Q: A lone aromatic residue, a phenylalanine, stands out in this mostly helical site. What protein does it belong to?

A: A MarR family winged helix-turn-helix transcriptional regulator from Glycomyces. The structures here are models, and every binding effect is computed from them, not measured.

Q: The target sequence is: METPAEPRFGHSDPTPEQLRAQFGRLLGMTAGHTQRIVNGALADVGARKYHFAVLATLDEFGPSSQAQLSDRTGIYRSDLVATVNELAADGYVRREADPGDRRRNVVSMTEAGGERLGQLAAILTRTNAAILAPFDAEERERLTGLLHRLLEHVADRGSW

The binder, a nanobody numbered sequentially, starts as: EVQLVESGGGLVQAGGSLRLFCAASGFTFSKYMMAWLRQAPGKRREWVALIAGGSYAWYADSVKDRFTISRDNAKNTVSLQMNSLKPEDTAIYFCARIRYFDIDLWGQGTQVTVSS

Folding the sequences together gives this model.
């Protein structure tokens, strides 16, 4: 197994101090727990993170091809197609002819899709507030800024 | 200047009603989710209601079915209709703007006092 799994001792951590101090482990455990919390909140209303990504993209950019949706969300094409199929089955999007070229199809958000987007955005907002509850506004801003700087640094493939 | 200004607070008897207003200026109001939060003396600020761009609204369990959040994008206002008020609703009520899943702008608050 190359990919880290959830740590065995997440709730009561008897791990040696040297291991607990290791930054990569701390970050990975924190990310794993926060992702599980977010996914659980979305699952409570029958949603997945990719549903939000597609609806948000349609809200900002309007009717879009599945290729455009894949490019803008970063979702691989096979997962993007499955996501659109799920949203269409629930009536949140539809495939229709491109107004500028009726031989092409685009995905557009329905009125119900707009309401769904609002619901999911509200859930994500409240979930983030709960995750960050130990921190005041200044701490949240600093943490976010530090994470952005760290990501930029570690994502530079030429340095690693 | 970017600001939120609350109004409509006051003293009301238990069982009564009150409507709060929040006027927004200096930003494209219709693009943001908006919320009401409240803070009772000695307590942490808590979420009361949230409204998205469409018709979706969320309410805390303690106020569900008694409070209604609404927005008027033409007038750049969000309001909170509060019915069947209880003494435990006594608090300073804050209007808030939500950007990127976090509150980034607060009003100064308006006091609501519910007497028994």
């Amino acid at each position: 197994m190359e990919t880290p799994a959830e740590p065995r001792f997440g709730h009561s951590d008897p791990t040696p101090e040297q291991l607990r101090a290791q930054f990569g482990r701390l970050l990975g455990m924190t990310a794993g727990h926060t992702q599980r919390i977010v996914n659980g909140a979305l699952a409570d209303v029958g949603a997945r993170k990719y549903h939000f990504a597609v609806l948000a993209t349609l809200d900002e950019f309007g009717p879009s091809s599945q290729a455009q949706l894949s490019d803008r969300t970063g979702i691989y094409r096979s997962d993007l197609v499955a996501t659109v199929n799920e949203l269409a089955a629930d009536g949140y999007v539809r495939r229709e002819a491109d107004p500028g070229d009726r031989r092409r199809n685009v995905v557009s958000m329905t009125e119900a899709g707009g309401e769904r987007l609002g619901q999911l955005a509200a859930i994500l907002t409240r979930t983030n507030a709960a995750i960050l509850a130990p921190f005041d506004a200044e701490e949240r801003e600093r943490l976010t800024g530090l994470l952005h700087r760290l990501l930029e640094h570690v994502a530079d493939r030429g340095s690693w | 200047e970017v600001q939120l200004v609350e109004s409509g607070g006051g003293l009301v008897q238990a069982g009564g009603s009150l409507r709060l207003f929040c006027a927004a200026s200096g930003f494209t109001f219709s693009k943001y989710m908006m919320a009401w939060l409240r803070q009772a003396p000695g307590k942490r600020r808590e979420w009361v209601a949230l409204i998205a761009g469409g018709s979706y609204a969320w309410y805390a369990d303690s106020v569900k079915d008694r409070f209604t959040i609404s927005r008027d994008n033409a007038k750049n206002t969000v309001s909170l209709q509060m019915n069947s008020l209880k003494p435990e609703d006594t608090a300073i009520y804050f209007c808030a703007r939500i950007r990127y899943f976090d509150i980034d702008l607060w009003g100064q608050g308006t006091q609501v006092t519910v007497s028994s």

Each variant is built on the incumbent, the best design so far. What happens with binder Tyr56 to Ser and Phe101 to Ser?

A: Computed binding goes down sharply, and no reliable pose emerges. Tyr56 in CDR2 lies against target Gly118, Gln119 and Ala122, and Phe101 in CDR3 against target Phe52, Ala121, Leu124 and Thr125. Small, polar serines probably cannot cover those surfaces.

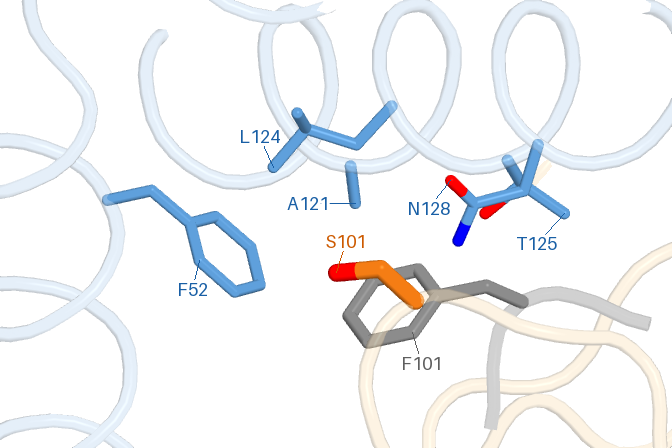
Phe101 to Ser near target Phe52, Ala121 and Leu124, with the old side chain gray, the new one orange and target residues blue. Dashes in these pictures mark polar contacts in a single prediction; the text counts only contacts that most of the models share.

Q: And Ser55 to Asn with Ile103 to Leu?

A: The predicted effect is positive, making this the incumbent. Ser55 in CDR2 hydrogen-bonds to target Glu115, whereas Asn55 has no lasting contact, nor does either residue at CDR3 position 103. The contacts leave the gain unexplained.

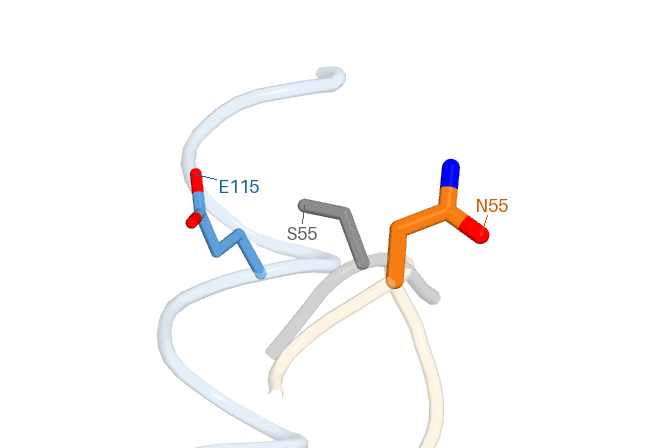
Ser55 to Asn beside target Glu115.

Q: What about Gly54 to Ser with Tyr56 to Lys?

A: This variant is expected to be a much weaker binder. Gly54 only grazes target Gly114 and Glu115, but Tyr56 covers Glu115, Gly118, Gln119 and Ala122. The variant has no convincing pose, perhaps because a flexible, charged chain replaces the ring poorly on this patch.

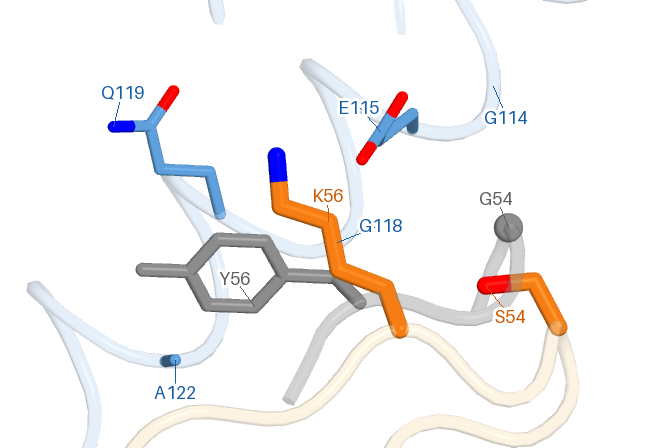
Tyr56 to Lys and Gly54 to Ser on the earlier pose, near target Gly114, Glu115 and Gly118.

Q: Tyr56 to Lys with Asp102 to Met?

A: Computed binding falls steeply, and the pose is uncertain. Asp102 in CDR3 has no stable contact in this incumbent, so suspicion falls on the lost tyrosine packing.

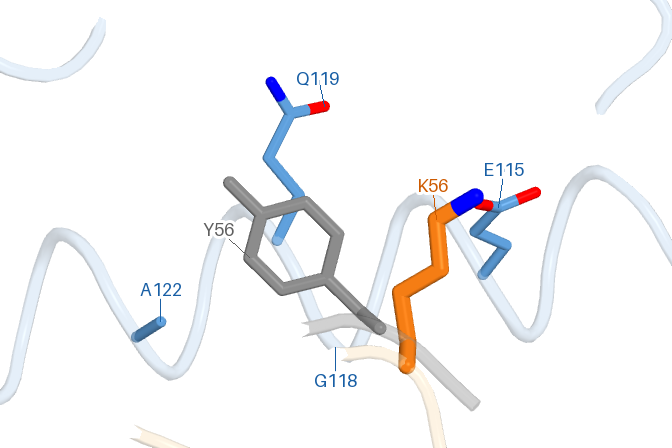
Tyr56 to Lys on the earlier pose, near target Glu115, Gly118, Gln119 and Ala122.

Q: Gly54 to Ser with Asp102 to Met?

A: Computed binding is essentially unchanged, so the incumbent stays. Ser54 finds no steady partner, while Met102 reaches target Leu132 and Arg140. Tolerance of this pair points to Lys56 as the cause of the two preceding losses.

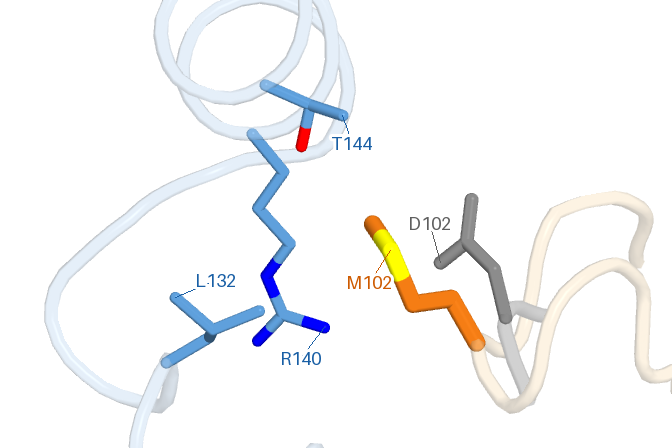
Asp102 to Met near target Leu132, Arg140 and Thr144.

Q: Tyr56 to Lys with Tyr100 to Asn?

A: The predicted effect is strongly negative, with no dependable pose. Tyr100 in CDR3 has no persistent target contact to lose, which again implicates position 56.

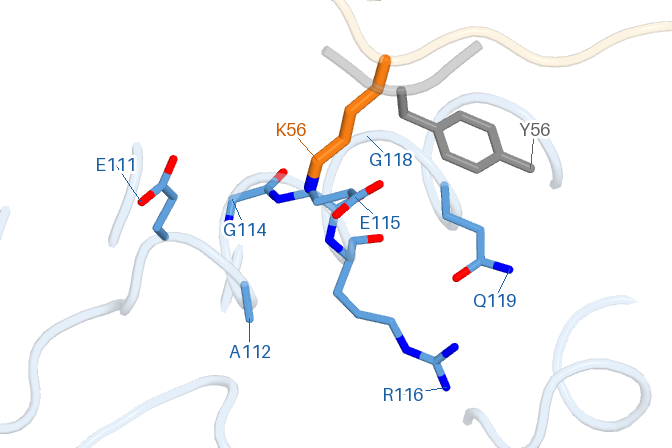
Tyr56 to Lys on the earlier pose, near target Glu115, Gly118 and Gln119.

Q: Leu50 to Trp with Tyr56 to Arg?

A: A far weaker binder is expected, and its placement is unresolved. Leu50 in CDR2 rests on target Ala122, where tryptophan may be too bulky. Arginine may share lysine's difficulty in replacing the ring.

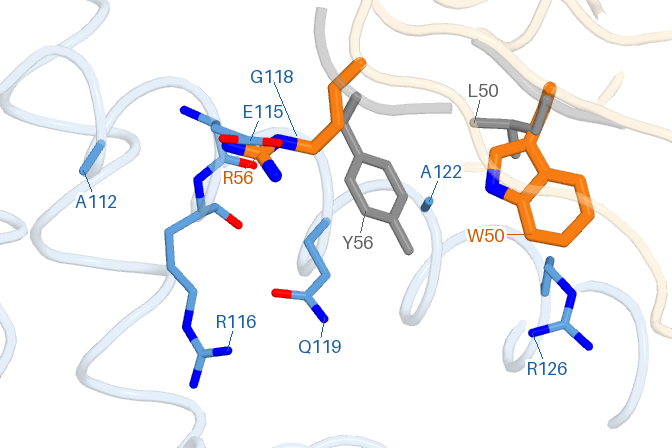
Tyr56 to Arg and Leu50 to Trp on the earlier pose, near target Glu115, Gly118 and Ala122.

Q: Tyr56 to Trp with Trp58 to Phe?

A: Computed binding goes down a long way. The nanobody docks differently: Trp56 moves to target Asp59, Met109 and their neighbors, while CDR2 position 58 leaves target Arg126 for Gly118, Gln119 and Ala122. Keeping both positions aromatic does not preserve the fit.

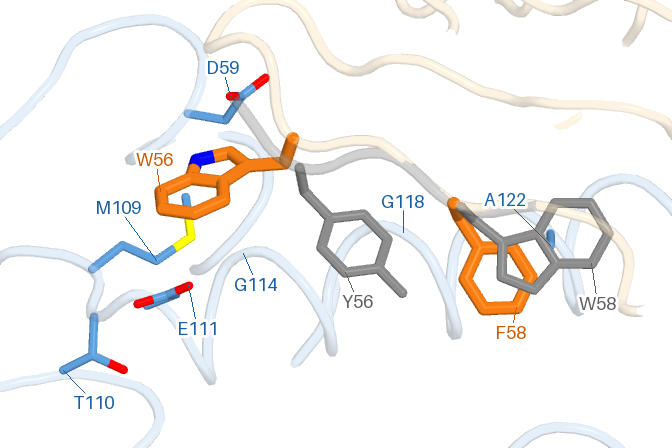
Tyr56 to Trp and Trp58 to Phe, with the old binder on the new pose, near target Asp59, Met109 and Ala122.

Q: Ala52 to Met with Gly54 to Ser?

A: Computed binding goes up, and this becomes the incumbent. Binder Ala52 touches target Gly118; the longer Met52 reaches hydrophobic Leu117 and Ala121. Ser54 hydrogen-bonds to target Asp59. The pose shifts, carrying Tyr56 from target Glu115 and Gly118 to Asp59 and Met109. Either substitution, or both, could be responsible.

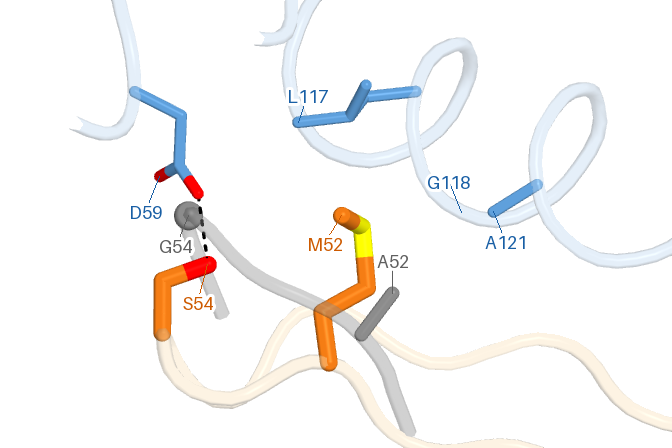
Ala52 to Met and Gly54 to Ser, with the old binder on the new pose, near target Asp59, Leu117 and Ala121.

Q: Trp58 to Leu with Tyr100 to Gln?

A: The predicted effect is large and negative, leaving no trustworthy pose. Trp58 spans target Gln119, Ala122 and Arg126, whereas Tyr100 just brushes Asn128. Losing the broad tryptophan ring is the likelier cause.

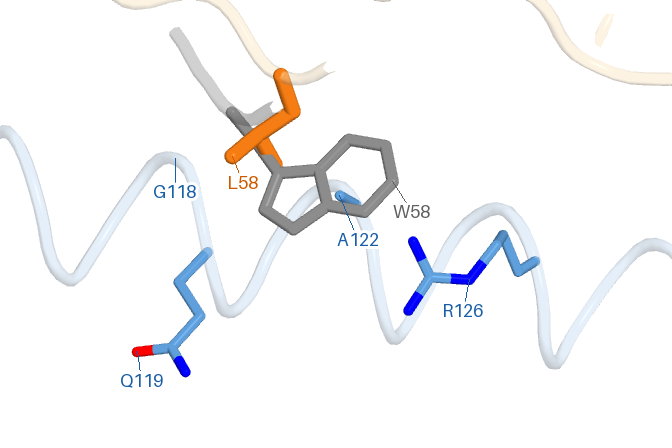
Trp58 to Leu near target Gln119, Ala122 and Arg126.

Q: Tyr56 to Met with Asp102 to His?

A: Computed binding drops heavily. Met56 keeps target Gly114 but loses Asp59 and Met109. In this incumbent Asp102 forms a salt bridge with target Arg140; His102 merely rests against it and Leu132. Both changes remove polar groups that could suit charged neighbors.

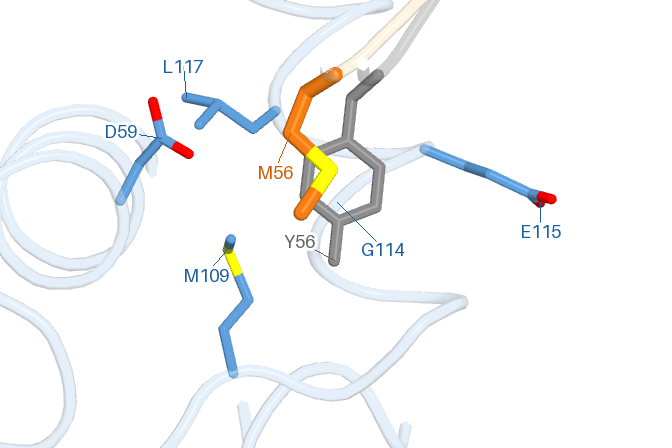
Tyr56 to Met near target Asp59, Met109 and Gly114.

Q: Leu50 to Phe with Tyr100 to Leu?

A: This is expected to be a much weaker binder. Phe50 trades target Ala121 for Thr125 while keeping Ala122, and Leu100 makes no steady contact. Asp102 also loses packing against target Arg140, so the larger ring may disturb how the nanobody sits.

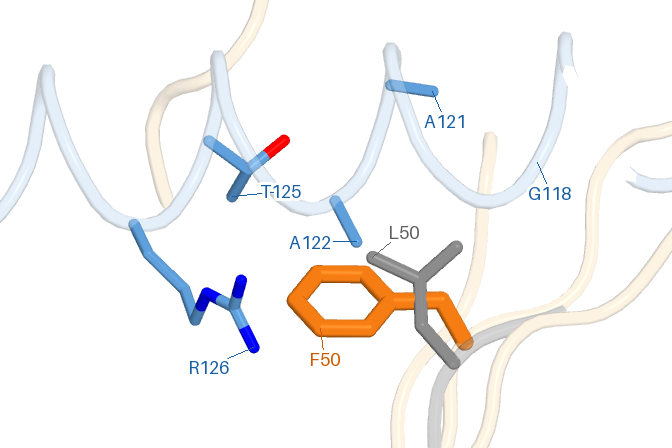
Leu50 to Phe near target Ala121, Ala122 and Thr125.

Q: Met34 to Phe with Tyr56 to Lys?

A: A stronger binder is expected, and it takes over as incumbent. Lys56 gives up tyrosine's contact with target Met109, keeps Gly114 and forms a salt bridge with Asp59. The earlier lysine variants precede the pose shift, which plausibly brings this acid within reach. Neither residue at CDR1 position 34 has a steady target contact, though Phe34 could contribute indirectly.

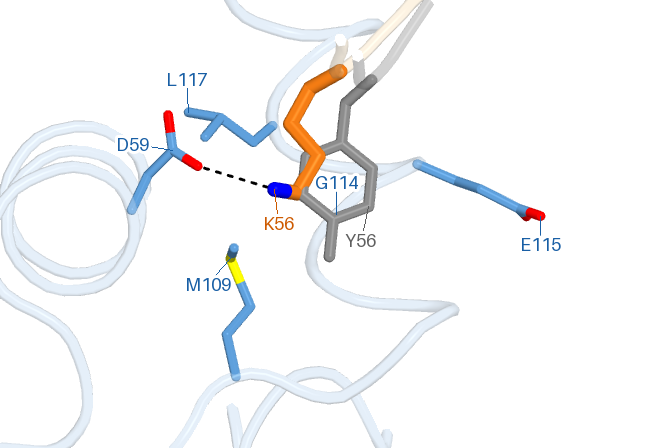
Tyr56 to Lys near target Asp59, Met109 and Gly114.

Q: Ile98 to Val with Tyr100 to Gly?

A: The predicted effect is about neutral, and the incumbent remains. Val98 in CDR3 touches target Thr125 as isoleucine does. Gly100 loses only a glancing contact with target Asn128, suggesting that this tyrosine is dispensable.

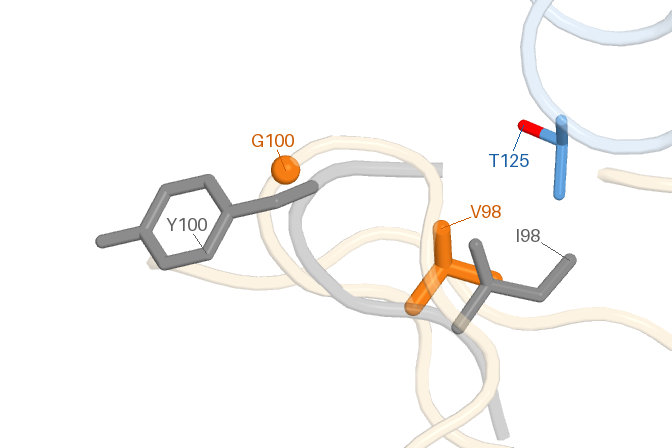
Ile98 to Val and Tyr100 to Gly, with target Thr125.

Q: Met33 to Leu with Phe101 to Asn?

A: Computed binding goes down drastically, and no clear pose survives. Met33 in CDR1 only skims the target, but Phe101 nestles against target Phe52, Ala121, Leu124 and Thr125. Polar asparagine probably suits that largely hydrophobic patch badly.

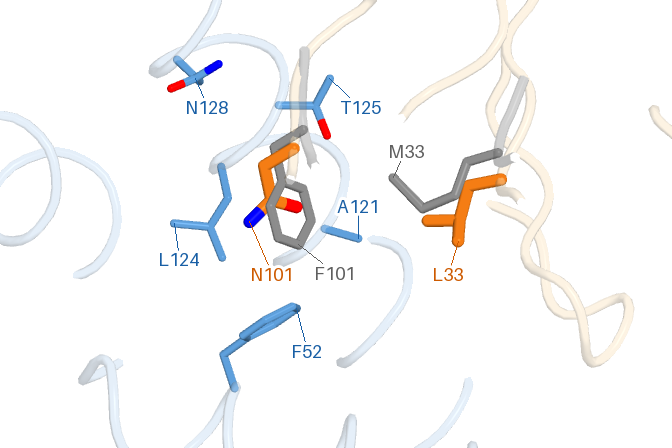
Phe101 to Asn and Met33 to Leu near target Phe52, Ala121 and Leu124.

Q: Leu50 to Met with Leu103 to Phe?

A: The predicted effect is heavily negative. Met50 keeps target Ala121 and Ala122 but loses Thr125. Phe103 meets Thr125 instead, and the backbone hydrogen bond from Leu103 to target Arg140 disappears. The ring may pull CDR3 out of position.

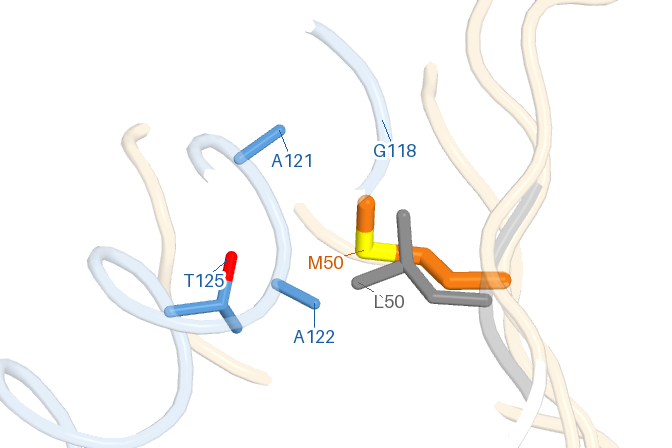
Leu50 to Met near target Ala121, Ala122 and Thr125.

Q: Phe101 to Leu with Asp102 to Glu?

A: This variant is expected to be a weaker binder. Leu101 retains target Phe52, Ala121, Leu124 and a backbone hydrogen bond to Asn128, but loses Thr125. Glu102 lies against target Leu132 and, despite its charge, misses the Arg140 salt bridge. Size and reach appear to matter too.

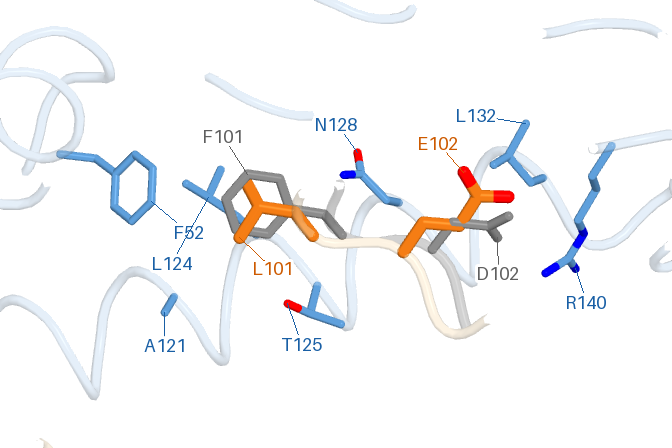
Phe101 to Leu and Asp102 to Glu near target Phe52, Thr125, Leu132 and Arg140.

Q: Which design comes out best overall?

A: The one carrying Met34 to Phe, Ala52 to Met, Gly54 to Ser, Ser55 to Asn, Tyr56 to Lys and Ile103 to Leu. Its interface is confidently modelled, and its computed binding is far above the start's.

Its sequence is: EVQLVESGGGLVQAGGSLRLFCAASGFTFSKYMFAWLRQAPGKRREWVALIMGSNKAWYADSVKDRFTISRDNAKNTVSLQMNSLKPEDTAIYFCARIRYFDLDLWGQGTQVTVSS

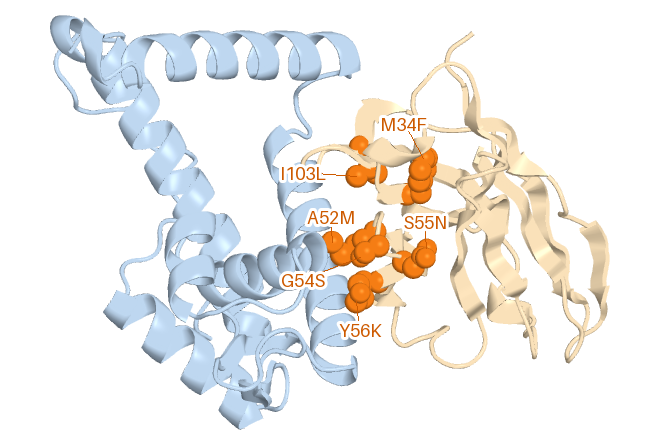
The final complex, with the target pale blue, the binder pale orange and the substituted side chains as orange spheres.

Q: What does this target want from a binder?

A: The predictions favor hydrophobic cover along its helix: binder Phe101 against target Phe52 and Leu124, Met52 reaching Leu117, Leu50 over Ala121 and Ala122, and a broad Trp58 beside Gln119. Framework Trp47 and an isoleucine or valine at 98 cover target Thr125.

At the edges they favor polar partners: binder Ser54 and Lys56 for target Asp59, and Asp102 and the Leu103 backbone for target Arg140. Lysine at 56 is favored only in the shifted pose, near Asp59.

They argue against small or polar residues at binder position 101, shrinking 58, replacing Leu50 and putting a ring at 103. Since the substitutions come in pairs, each of these single-position preferences remains an inference.